# Reading a Charged, Aromatic Surface: Binder Mutations Against a DsrE Family Protein

How does a small helical protein grip a surface that is neither plainly greasy nor plainly charged? The site here mixes lysines and an arginine with glutamates, and sets a tyrosine and a histidine among them. A binder must pair charges correctly, avoid placing like beside like, and still bury enough carbon against the aromatic rings. The target is a DsrE family protein from Kosmotoga, and the binder is a minibinder of 84 residues. Structures and outcomes alike are computed here; no binding has been measured.

Target sequence: MKKVVIILSTGEEEKLITGLMFAVNAIKYHWFEDVKIFLFGPAEMRVTKSERPRKLLKEIENLGGFATACKFLSDRNNISEYLIHIGLKVDYVGEPISELINNEYIPMVF

Starting binder: NPPETFAQLAARARVEARRARATGSDDDKDRFWLPVIEIRFMASGITQDEAALVRRIAALYLPPGGTDPLLERVLRSIEAEARN

Computed backbone of the complex, before any changes:
């Protein structure tokens, strides 16, 4: 069974929701051996502006998953504390994403 | 719609701080946090007296004698950026 890394970069609400719904279903129905989730780009700010993505992130947490937001961007935009407050991990993501891809994780970008 | 002013954000944060304190719900906590984060975005344009008001509003959100390390970092960041 394949391993996936889902990278949510879009600032567009409906596209972000599509990616988050895919992540929720992939975890819930065990579509993959492993699912890693990162917010890396305008998606981080969109989370502060729209309730629907936040509810989907909460659902991921309730399923035992989590998402990691890029610390460089979240610190620059002054939202790191809020993202942690709603249950995201905040860390540097470039090296972790690269290590996952080198370890046969299939990248999916939304 | 034009961006909210400091006065509008502070008023909203005050109402939501009290609501979150009363209910304890995640939704009400979120409604408090969001105007505080918006104030952080404008912190270089507010006064030290305005930053002090934000801290007083946050005290309504916290239980007596309670702390929130993440909120404290945000409050300190606002105070550090505020104009003299």
């Amino acid at each position: 069974m394949k391993k996936v890394v889902i990278i949510l970069s879009t600032g567009e609400e409906e596209k972000l929701i599509t990616g988050l719904m895919f992540a929720v279903n992939a975890i819930k129905y065990h579509w993959f051996e492993d699912v890693k989730i990162f917010l890396f780009g305008p998606a981080e700010m969109r989370v502060t502006k729209s309730e629907r993505p936040r509810k989907l992130l909460k659902e991921i947490e309730n399923l035992g998953g989590f998402a990691t937001a890029c610390k460089f961007l979240s610190d620059r935009n002054n939202i790191s504390e809020y993202l942690i407050h709603i249950g995201l991990k905040v860390d540097y993501v470039g090296e972790p994403i690269s290590e996952l891809i080198n370890n046969e994780y299939i990248p999916m970008v939304f | 719609n034009p961006p909210e002013t400091f006065a509008q954000l502070a008023a909203r944060a005050r109402v939501e701080a009290r609501r979150a304190r009363a209910t304890g719900s995640d939704d009400d906590k979120d409604r408090f946090w969001l105007p505080v984060i918006e104030i952080r975005f404008m912190a270089s344009g507010i006064t030290q007296d305005e930053a002090a008001l934000v801290r007083r509003i946050a005290a309504l959100y916290l239980p007596p004698g309670g702390t929130d390390p993440l909120l404290e970092r945000v409050l300190r960041s606002i105070e550090a950026e505020a104009r003299n």

In the starting model, the binder's helix 2 supplies most of the contacts and helix 4 the rest. The target's Tyr82 is a shared landmark: binder residues Asp30, Trp33, Leu34 and Ile37 all touch it. Each mutant below is compared with the incumbent, the best design so far.

## Helix 2 beside Thr48, Glu51 and Tyr82

The first mutant carries L34F. Leu34 sits on helix 2 and packs against the target's Thr48 and Tyr82. What happens when a flat aromatic ring replaces this branched aliphatic side chain?

Prediction: the mutant strongly underperforms the incumbent in silico, so Leu34 stays. The model doesn't settle on a reliable placement, so no new contacts can be read. The larger ring may be hard to accommodate in this setting, though that is only an inference.

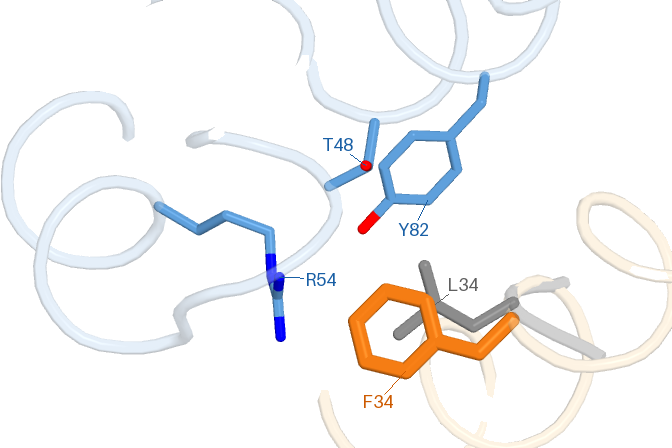
Close-up of L34F laid onto the earlier design's pose, with the old side chain gray, the new one orange, and the target's Thr48, Arg54 and Tyr82 blue. The close-ups each come from a single predicted structure, whose polar contacts are dashed; a bond that most other predictions lack is treated as absent in the text.

Next comes D27T. Asp27, also on helix 2, lies close to the target's Glu51, another negative charge, and has no favorable contact to offset it. What does a small, neutral threonine do here?

Prediction: the mutant outperforms the incumbent in silico and replaces it. Thr27 makes no lasting contact of its own. The likely gain is therefore a removal: two negative charges no longer face each other.

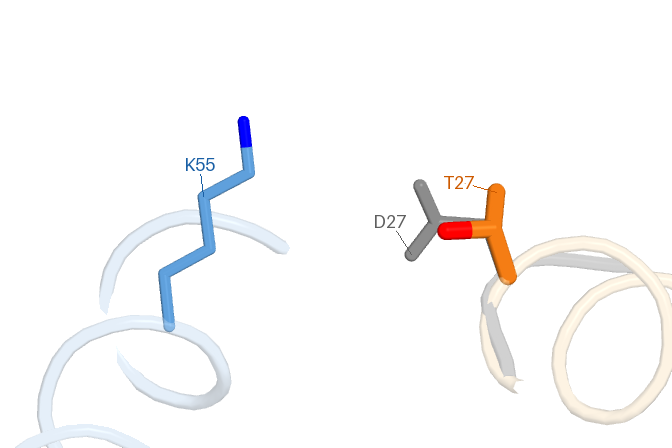
Close-up of D27T, with the target's Lys55 drawn.

With Thr27 in place, consider F41Q. Phe41 is further along helix 2 and packs on the target's Met45 and Ile79. Is a polar amide a fair exchange for that hydrophobic contact?

Prediction: computed binding goes up, and Gln41 joins the incumbent. Its side chain hydrogen-bonds to the backbone of the target's Asn77. Plausibly, a polar side chain that can satisfy the backbone suits this spot better than a greasy ring.

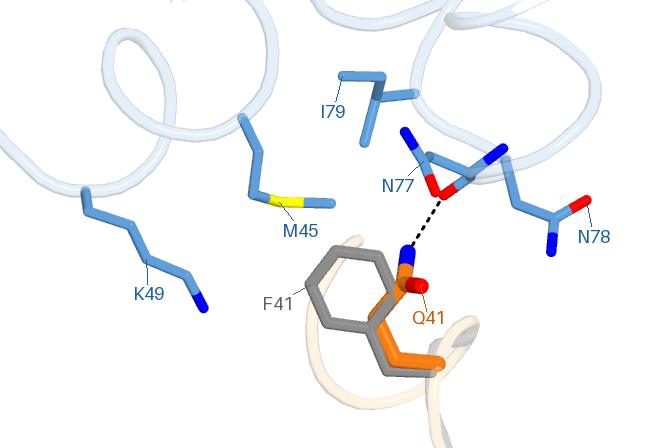
Close-up of F41Q, with the target's Met45, Lys49, Asn77, Asn78 and Ile79 drawn.

Now L34F returns, on an incumbent that carries Thr27 and Gln41. Leu34 still packs on Thr48 and Tyr82. Does the new background change the answer?

Prediction: the effect is again strongly negative, and Leu34 is kept. This time the contacts are visible. Phe34 touches Thr48 and Lys49 but not Tyr82, and the binder's Asp30 also stops packing on Tyr82, although it now packs on Arg54. The binder's Arg31 gains a salt bridge with Glu51. One inference is that these gains don't repay the lost contact with the tyrosine.

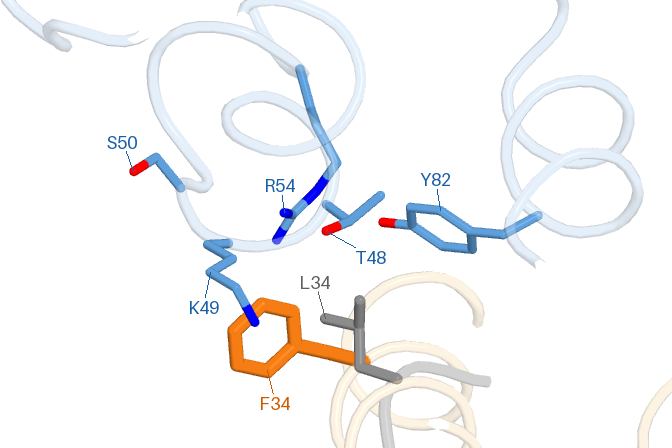
Close-up of L34F, with the target's Thr48, Lys49, Ser50, Arg54 and Tyr82 drawn.

## The loop, helix 3 and helix 4

The next mutation is G45S, in a binder loop. Gly45 has no lasting contact with the target. Does a small hydroxyl matter there?

Prediction: there is no real change, and the incumbent stands. Ser45 doesn't reach the target either, which fits a position outside the interface.

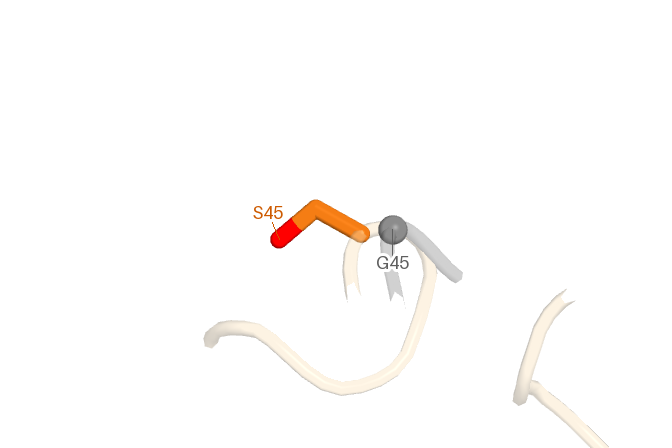
Close-up of G45S, where no target residue is close enough to be drawn.

On helix 4, R73Y is tested. Arg73 packs on the target's Glu81 and forms a salt bridge with it. Can an aromatic ring do the same job?

Prediction: the mutant is a much poorer predicted binder, and Arg73 remains. Tyr73 still packs on Glu81, but the salt bridge is gone, the pose shifts, and the binder's Arg40 loses its hydrogen bond to Asn78. The likely cause is that a neutral ring cannot answer the glutamate's charge.

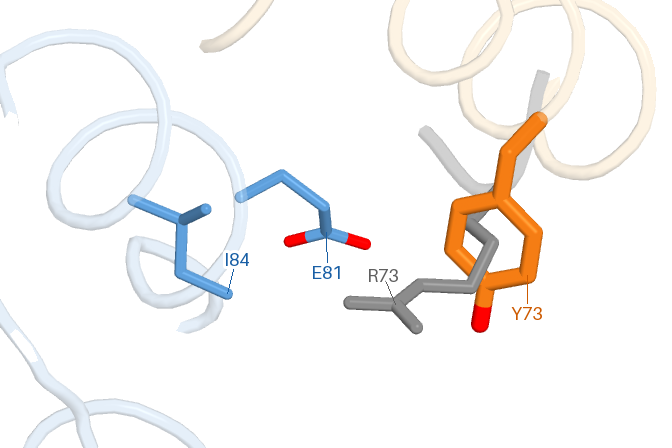
Close-up of R73Y, with the target's Glu81 and Ile84 drawn.

A triple mutant combines L34E, Y61F and L70W. Leu34 packs on Thr48 and Tyr82; Tyr61, on helix 3, only grazes His85; Leu70, on helix 4, packs on Glu81, Ile84 and His85. What follows from a new charge, a lost hydroxyl and a larger ring together?

Prediction: computed binding goes down sharply, and all three mutations are dropped. The model is too uncertain to show what the new side chains touch. Placing a charge where Leu34 made nonpolar contact is a reasonable suspect, but the three changes cannot be separated.

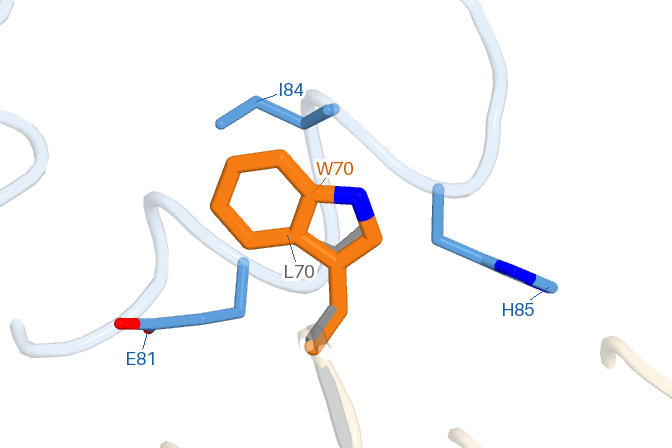
Close-up of L70W laid onto the earlier design's pose, with the target's Glu81, Ile84 and His85 drawn.

Y61M changes helix 3 alone. Tyr61 has only that marginal contact with His85. Is a flexible, nonaromatic side chain an adequate substitute?

Prediction: the mutant underperforms in silico, by a plain margin rather than a large one, and Tyr61 stays. Met61 holds no lasting contact with the target. Losing even a light aromatic touch on the histidine may count, but the evidence is thin.

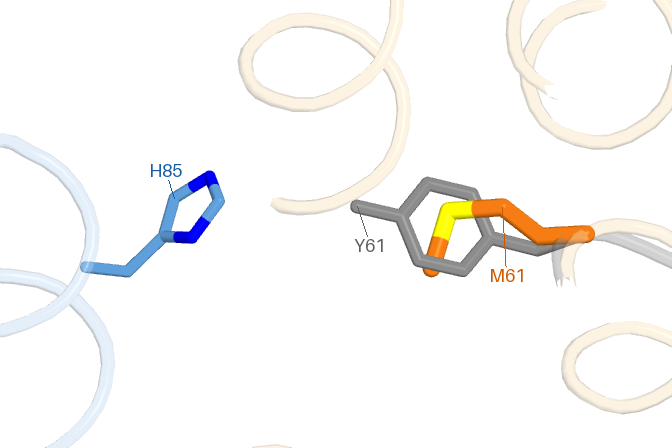
Close-up of Y61M, with the target's His85 drawn.

## Charges and rings on helices 2 and 4

Take D30Q next. On helix 2, Asp30 forms a salt bridge with the target's Arg54, and it both hydrogen-bonds to and packs on Tyr82. Glutamine is polar but uncharged. Is polarity enough?

Prediction: the effect is strongly negative, and Asp30 is retained. Gln30 packs on Ile86 instead, giving up its contacts with Arg54 and Tyr82. The inference is that Arg54 calls for a negative charge, which an amide lacks.

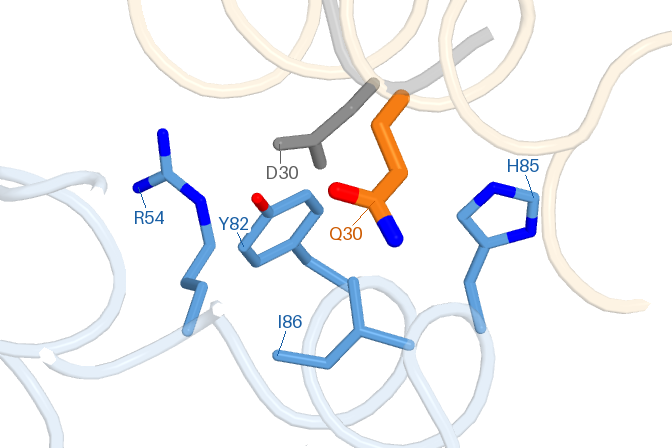
Close-up of D30Q, with the target's Arg54, Tyr82, His85 and Ile86 drawn.

Another triple mutant joins W33K, L70Y and R73K. Trp33, on helix 2, packs on Glu81, Tyr82 and His85, and hydrogen-bonds to His85 in the incumbent. Leu70 packs on Glu81, Ile84 and His85, while Arg73 pairs with Glu81. Can two lysines and a tyrosine cover the same ground?

Prediction: this is a far poorer predicted binder, so the incumbent is unchanged. No dependable pose emerges. Replacing the broad tryptophan ring with a lysine probably sacrifices aromatic packing, but its share of the loss is unknown.

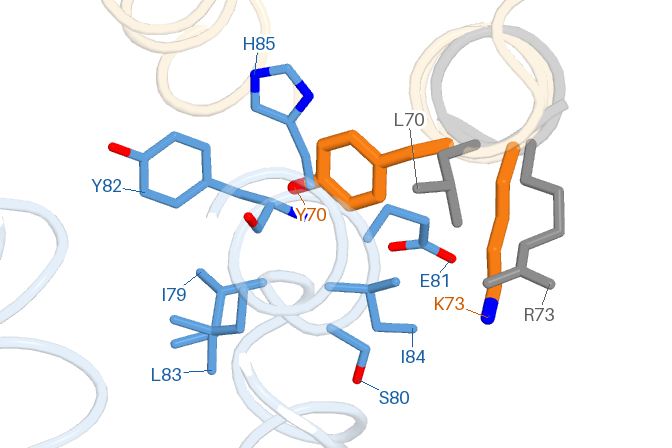
Close-up of L70Y and R73K laid onto the earlier design's pose, with the target's Ile79, Ser80, Glu81, Tyr82, Leu83, Ile84 and His85 drawn.

E38F turns to a helix 2 residue that forms a salt bridge with the target's Lys49. What does it cost to swap that charge for a ring?

Prediction: the score is essentially level, and Glu38 is kept. Phe38 makes only slight contact with Thr48. The salt bridge therefore seems dispensable in this substitution, although the contacts don't show what compensates for it.

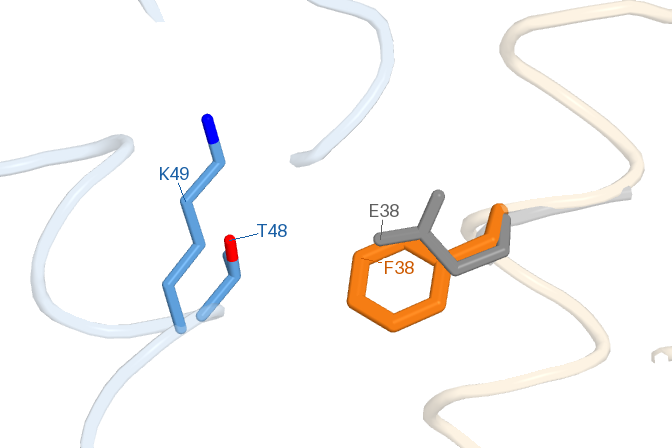
Close-up of E38F, with the target's Thr48 and Lys49 drawn.

L34K, E38D and L70F are then made together. Leu34 touches Thr48 and Tyr82, Glu38 pairs with Lys49, and Leu70 packs on Glu81, Ile84 and His85. Which matters more here, preserving one charge or disturbing two leucines?

Prediction: the mutant falls far behind the incumbent in silico, and none of its changes is adopted. Its interface is not modelled with confidence. A lysine at 34 brings a positive charge to a spot that already has the target's Lys49 nearby, a possible penalty that this combination cannot isolate.

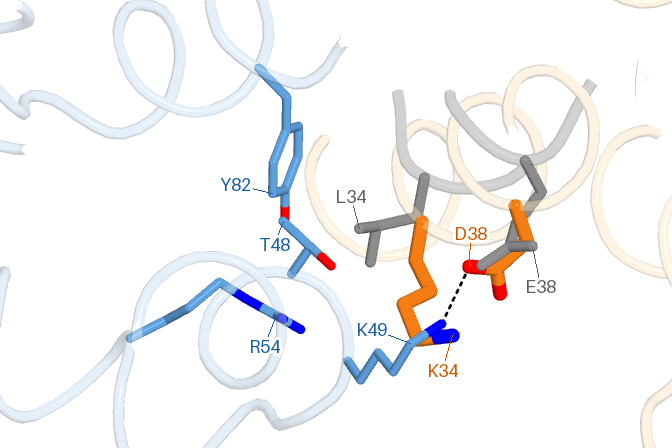
Close-up of L34K and E38D, with the target's Thr48, Lys49, Arg54 and Tyr82 drawn.

## Helix 2 beside Lys49 and Asn77

Q41H revisits the residue whose side chain hydrogen-bonds to the backbone of the target's Asn77. Histidine is also polar and can also hydrogen-bond. Is it equivalent?

Prediction: computed binding goes down, plainly though not drastically, and Gln41 stays. His41 keeps the bond to the Asn77 backbone, but the binder's Asp30 loses its hydrogen bond to Tyr82. That indirect loss may explain the drop.

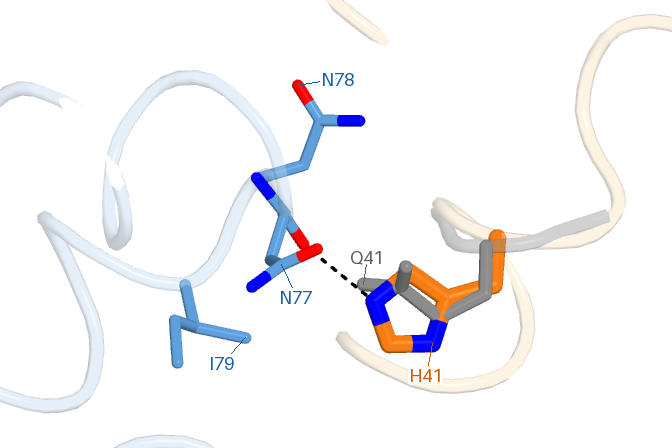
Close-up of Q41H, with the target's Asn77, Asn78 and Ile79 drawn.

E38Y again removes the salt bridge between Glu38 and Lys49, this time with a ring that carries a hydroxyl. Does the extra polar group alter the balance?

Prediction: the two designs are about equal, and Glu38 is kept. The side chain of Tyr38 hydrogen-bonds to the backbone of the target's Thr48. This new polar contact may offset the lost ion pair.

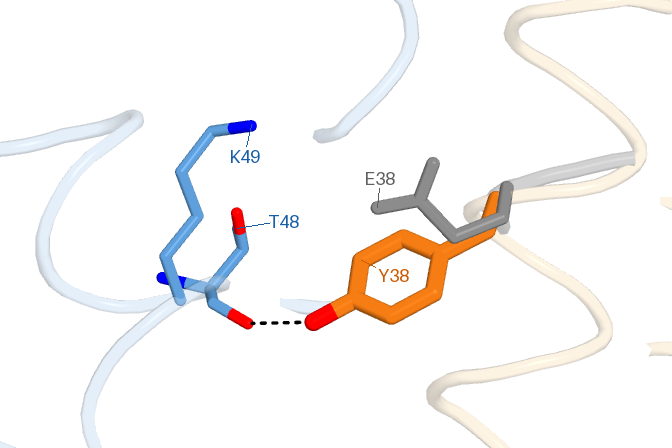
Close-up of E38Y, with the target's Thr48 and Lys49 drawn.

E38L makes the same position aliphatic, once more giving up the salt bridge with Lys49. Is any hydrophobic side chain acceptable here?

Prediction: the mutant is a much poorer predicted binder and is set aside. Leu38 finds no lasting contact with the target. That fits a loss, but not its size, since Phe38 touches little more and holds level.

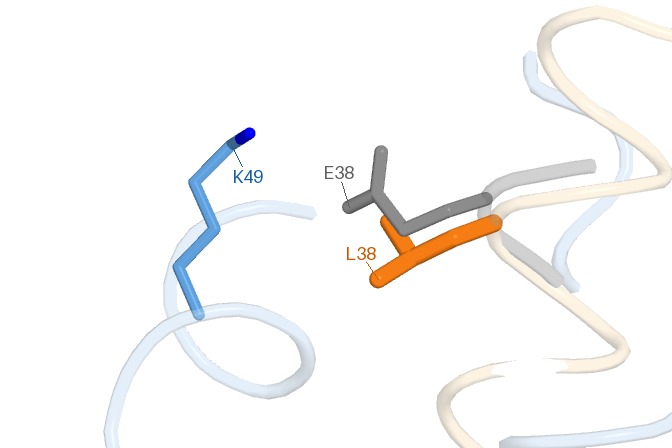
Close-up of E38L, with the target's Lys49 drawn.

## Several helix 2 contacts at once

W33N, L34H and R40Y are introduced together. Trp33 contacts Glu81, Tyr82 and His85; Leu34 packs on Thr48 and Tyr82; Arg40 packs on Asn78 and hydrogen-bonds to it. Can smaller or differently shaped polar groups take over?

Prediction: the effect is strongly negative, and the incumbent remains. The new contacts can't be read from so uncertain a model. Asparagine's small side chain offers none of tryptophan's aromatic surface, a likely contributor among three.

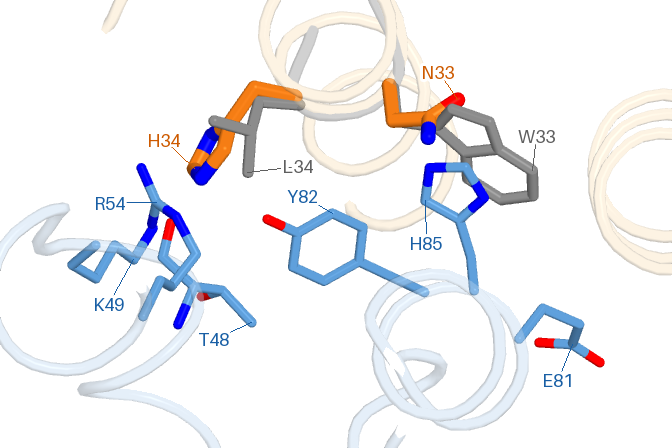
Close-up of L34H and W33N laid onto the earlier design's pose, with the target's Thr48, Lys49, Arg54, Glu81, Tyr82 and His85 drawn.

Another mutant combines W33R, I37S and Q41T. Trp33 makes the contacts just described, Ile37 packs on Tyr82, and Gln41 bonds to the Asn77 backbone. What remains when all three shift toward smaller or charged groups?

Prediction: the mutant greatly underperforms in silico and is rejected. Again no trustworthy pose is available. Both Trp33 and Ile37 lose nonpolar surface that had faced Tyr82, which may be part of the reason.

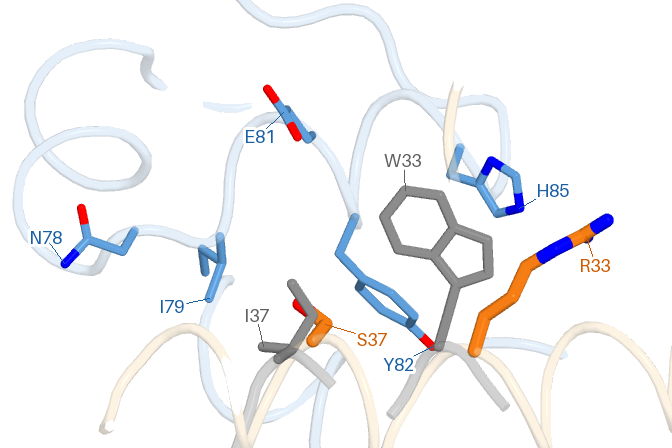
Close-up of W33R and I37S, with the target's Asn78, Ile79, Glu81, Tyr82 and His85 drawn.

R14E, T27D and L34F come next as a set. Arg14, on helix 1, and Thr27 have no lasting target contacts; Leu34 packs on Thr48 and Tyr82. The set restores the original Asp27 and puts phenylalanine at 34. How do these mutations behave in company?

Prediction: the mutant outperforms the incumbent and takes its place. Asp27 is again near Glu51, but now forms salt bridges with Arg54 and Lys55. Phe34 reaches Thr48, Lys49, Ser50 and Tyr82. Arg31 pairs with Glu51, and Asp30 packs on Glu51 and Arg54, while Asp26 loses its salt bridge with Lys58 and Asp30 its packing on Tyr82. Glu14 touches nothing on the target. The new ion pairs may outweigh the like-charge contact, but credit belongs to the set.

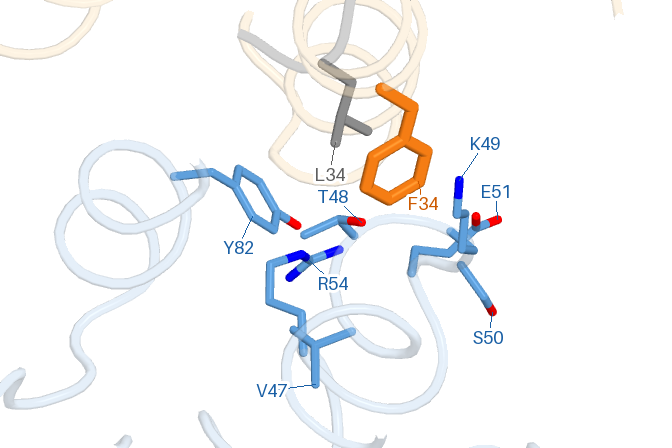
Close-up of L34F, with the target's Val47, Thr48, Lys49, Ser50, Glu51, Arg54 and Tyr82 drawn.

On this new incumbent, A11E, F34L and R40Q are combined. Ala11, on helix 1, has no lasting target contact; Phe34 packs on Thr48, Lys49, Ser50 and Tyr82; Arg40 packs on and hydrogen-bonds to Asn78. Does leucine at 34 still serve, with glutamine at 40?

Prediction: computed binding goes down by a large margin, and the incumbent holds. Leu34 keeps only Tyr82, and Gln40 packs on Asn78 without the hydrogen bond. Asp27 loses its salt bridge with Arg54, and Asp30 no longer packs on Glu51 or Arg54; Glu11 makes no lasting contact. The smaller side chain at 34 may cost contact area, but its effect isn't isolated.

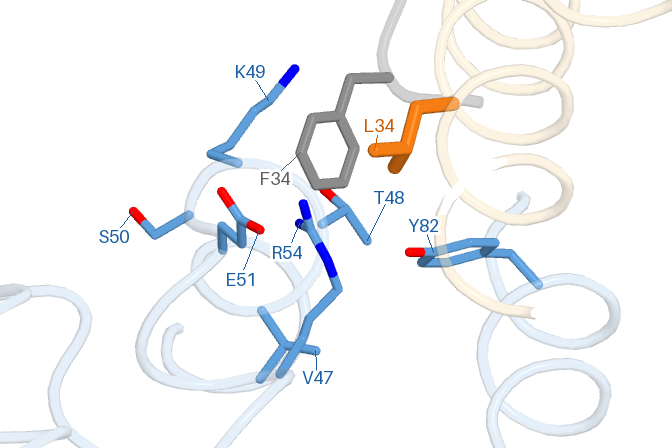
Close-up of F34L, with the target's Val47, Thr48, Lys49, Ser50, Glu51, Arg54 and Tyr82 drawn.

The overall best is thus the R14E, T27D and L34F mutant, which also retains F41Q. It is predicted to be far better than the starting design, with a confidently modelled interface. Position 27 is back to its original aspartate.

Final binder: NPPETFAQLAARAEVEARRARATGSDDDKDRFWFPVIEIRQMASGITQDEAALVRRIAALYLPPGGTDPLLERVLRSIEAEARN

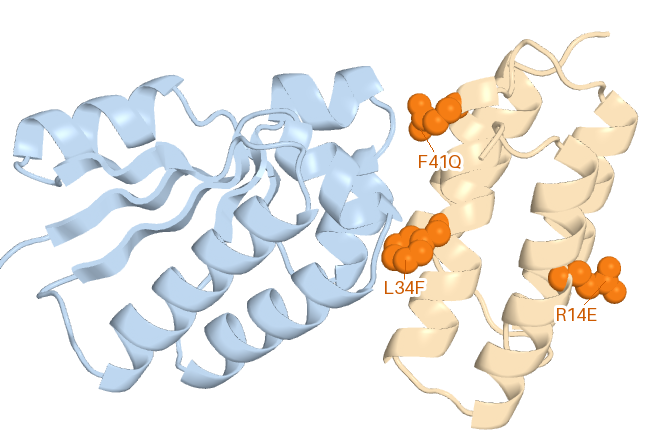
The whole final complex, with the target pale blue, the binder pale orange, and the side chains that differ from the start shown as orange spheres.

## What this target wants from a binder

The predictions favor a helix 2 that alternates charge with nonpolar surface. Asp30 is the clearest acidic position: it faces Arg54 and Tyr82, and neutral glutamine fares far worse. At 27, context decides. Threonine beats an aspartate that meets only Glu51, yet aspartate belongs to the best design, where it also pairs with Arg54 and Lys55.

Position 34 is equally dependent on its surroundings. Phenylalanine alone fails twice, but succeeds in a set where it keeps Tyr82 and reaches Thr48, Lys49 and Ser50. Polar or charged replacements there appear only in failing combinations. The same caution applies to Trp33, Ile37, Arg40 and Leu70: the predictions favor keeping the aromatic, aliphatic, basic and aliphatic side chains respectively, but no single mutation proves the need for any of them.

At 41, glutamine is favored over both phenylalanine and histidine. At 38, glutamate, phenylalanine and tyrosine are nearly interchangeable, whereas leucine is much worse. On helix 4, Arg73 answers Glu81, and tyrosine is a poor substitute. Tyr61 is modestly preferred to methionine.

What the predictions advise against is an unpaired negative charge beside Glu51, the loss of the charges that face Arg54 and Glu81, and any assumption that a mutation judged in one background will behave the same in another.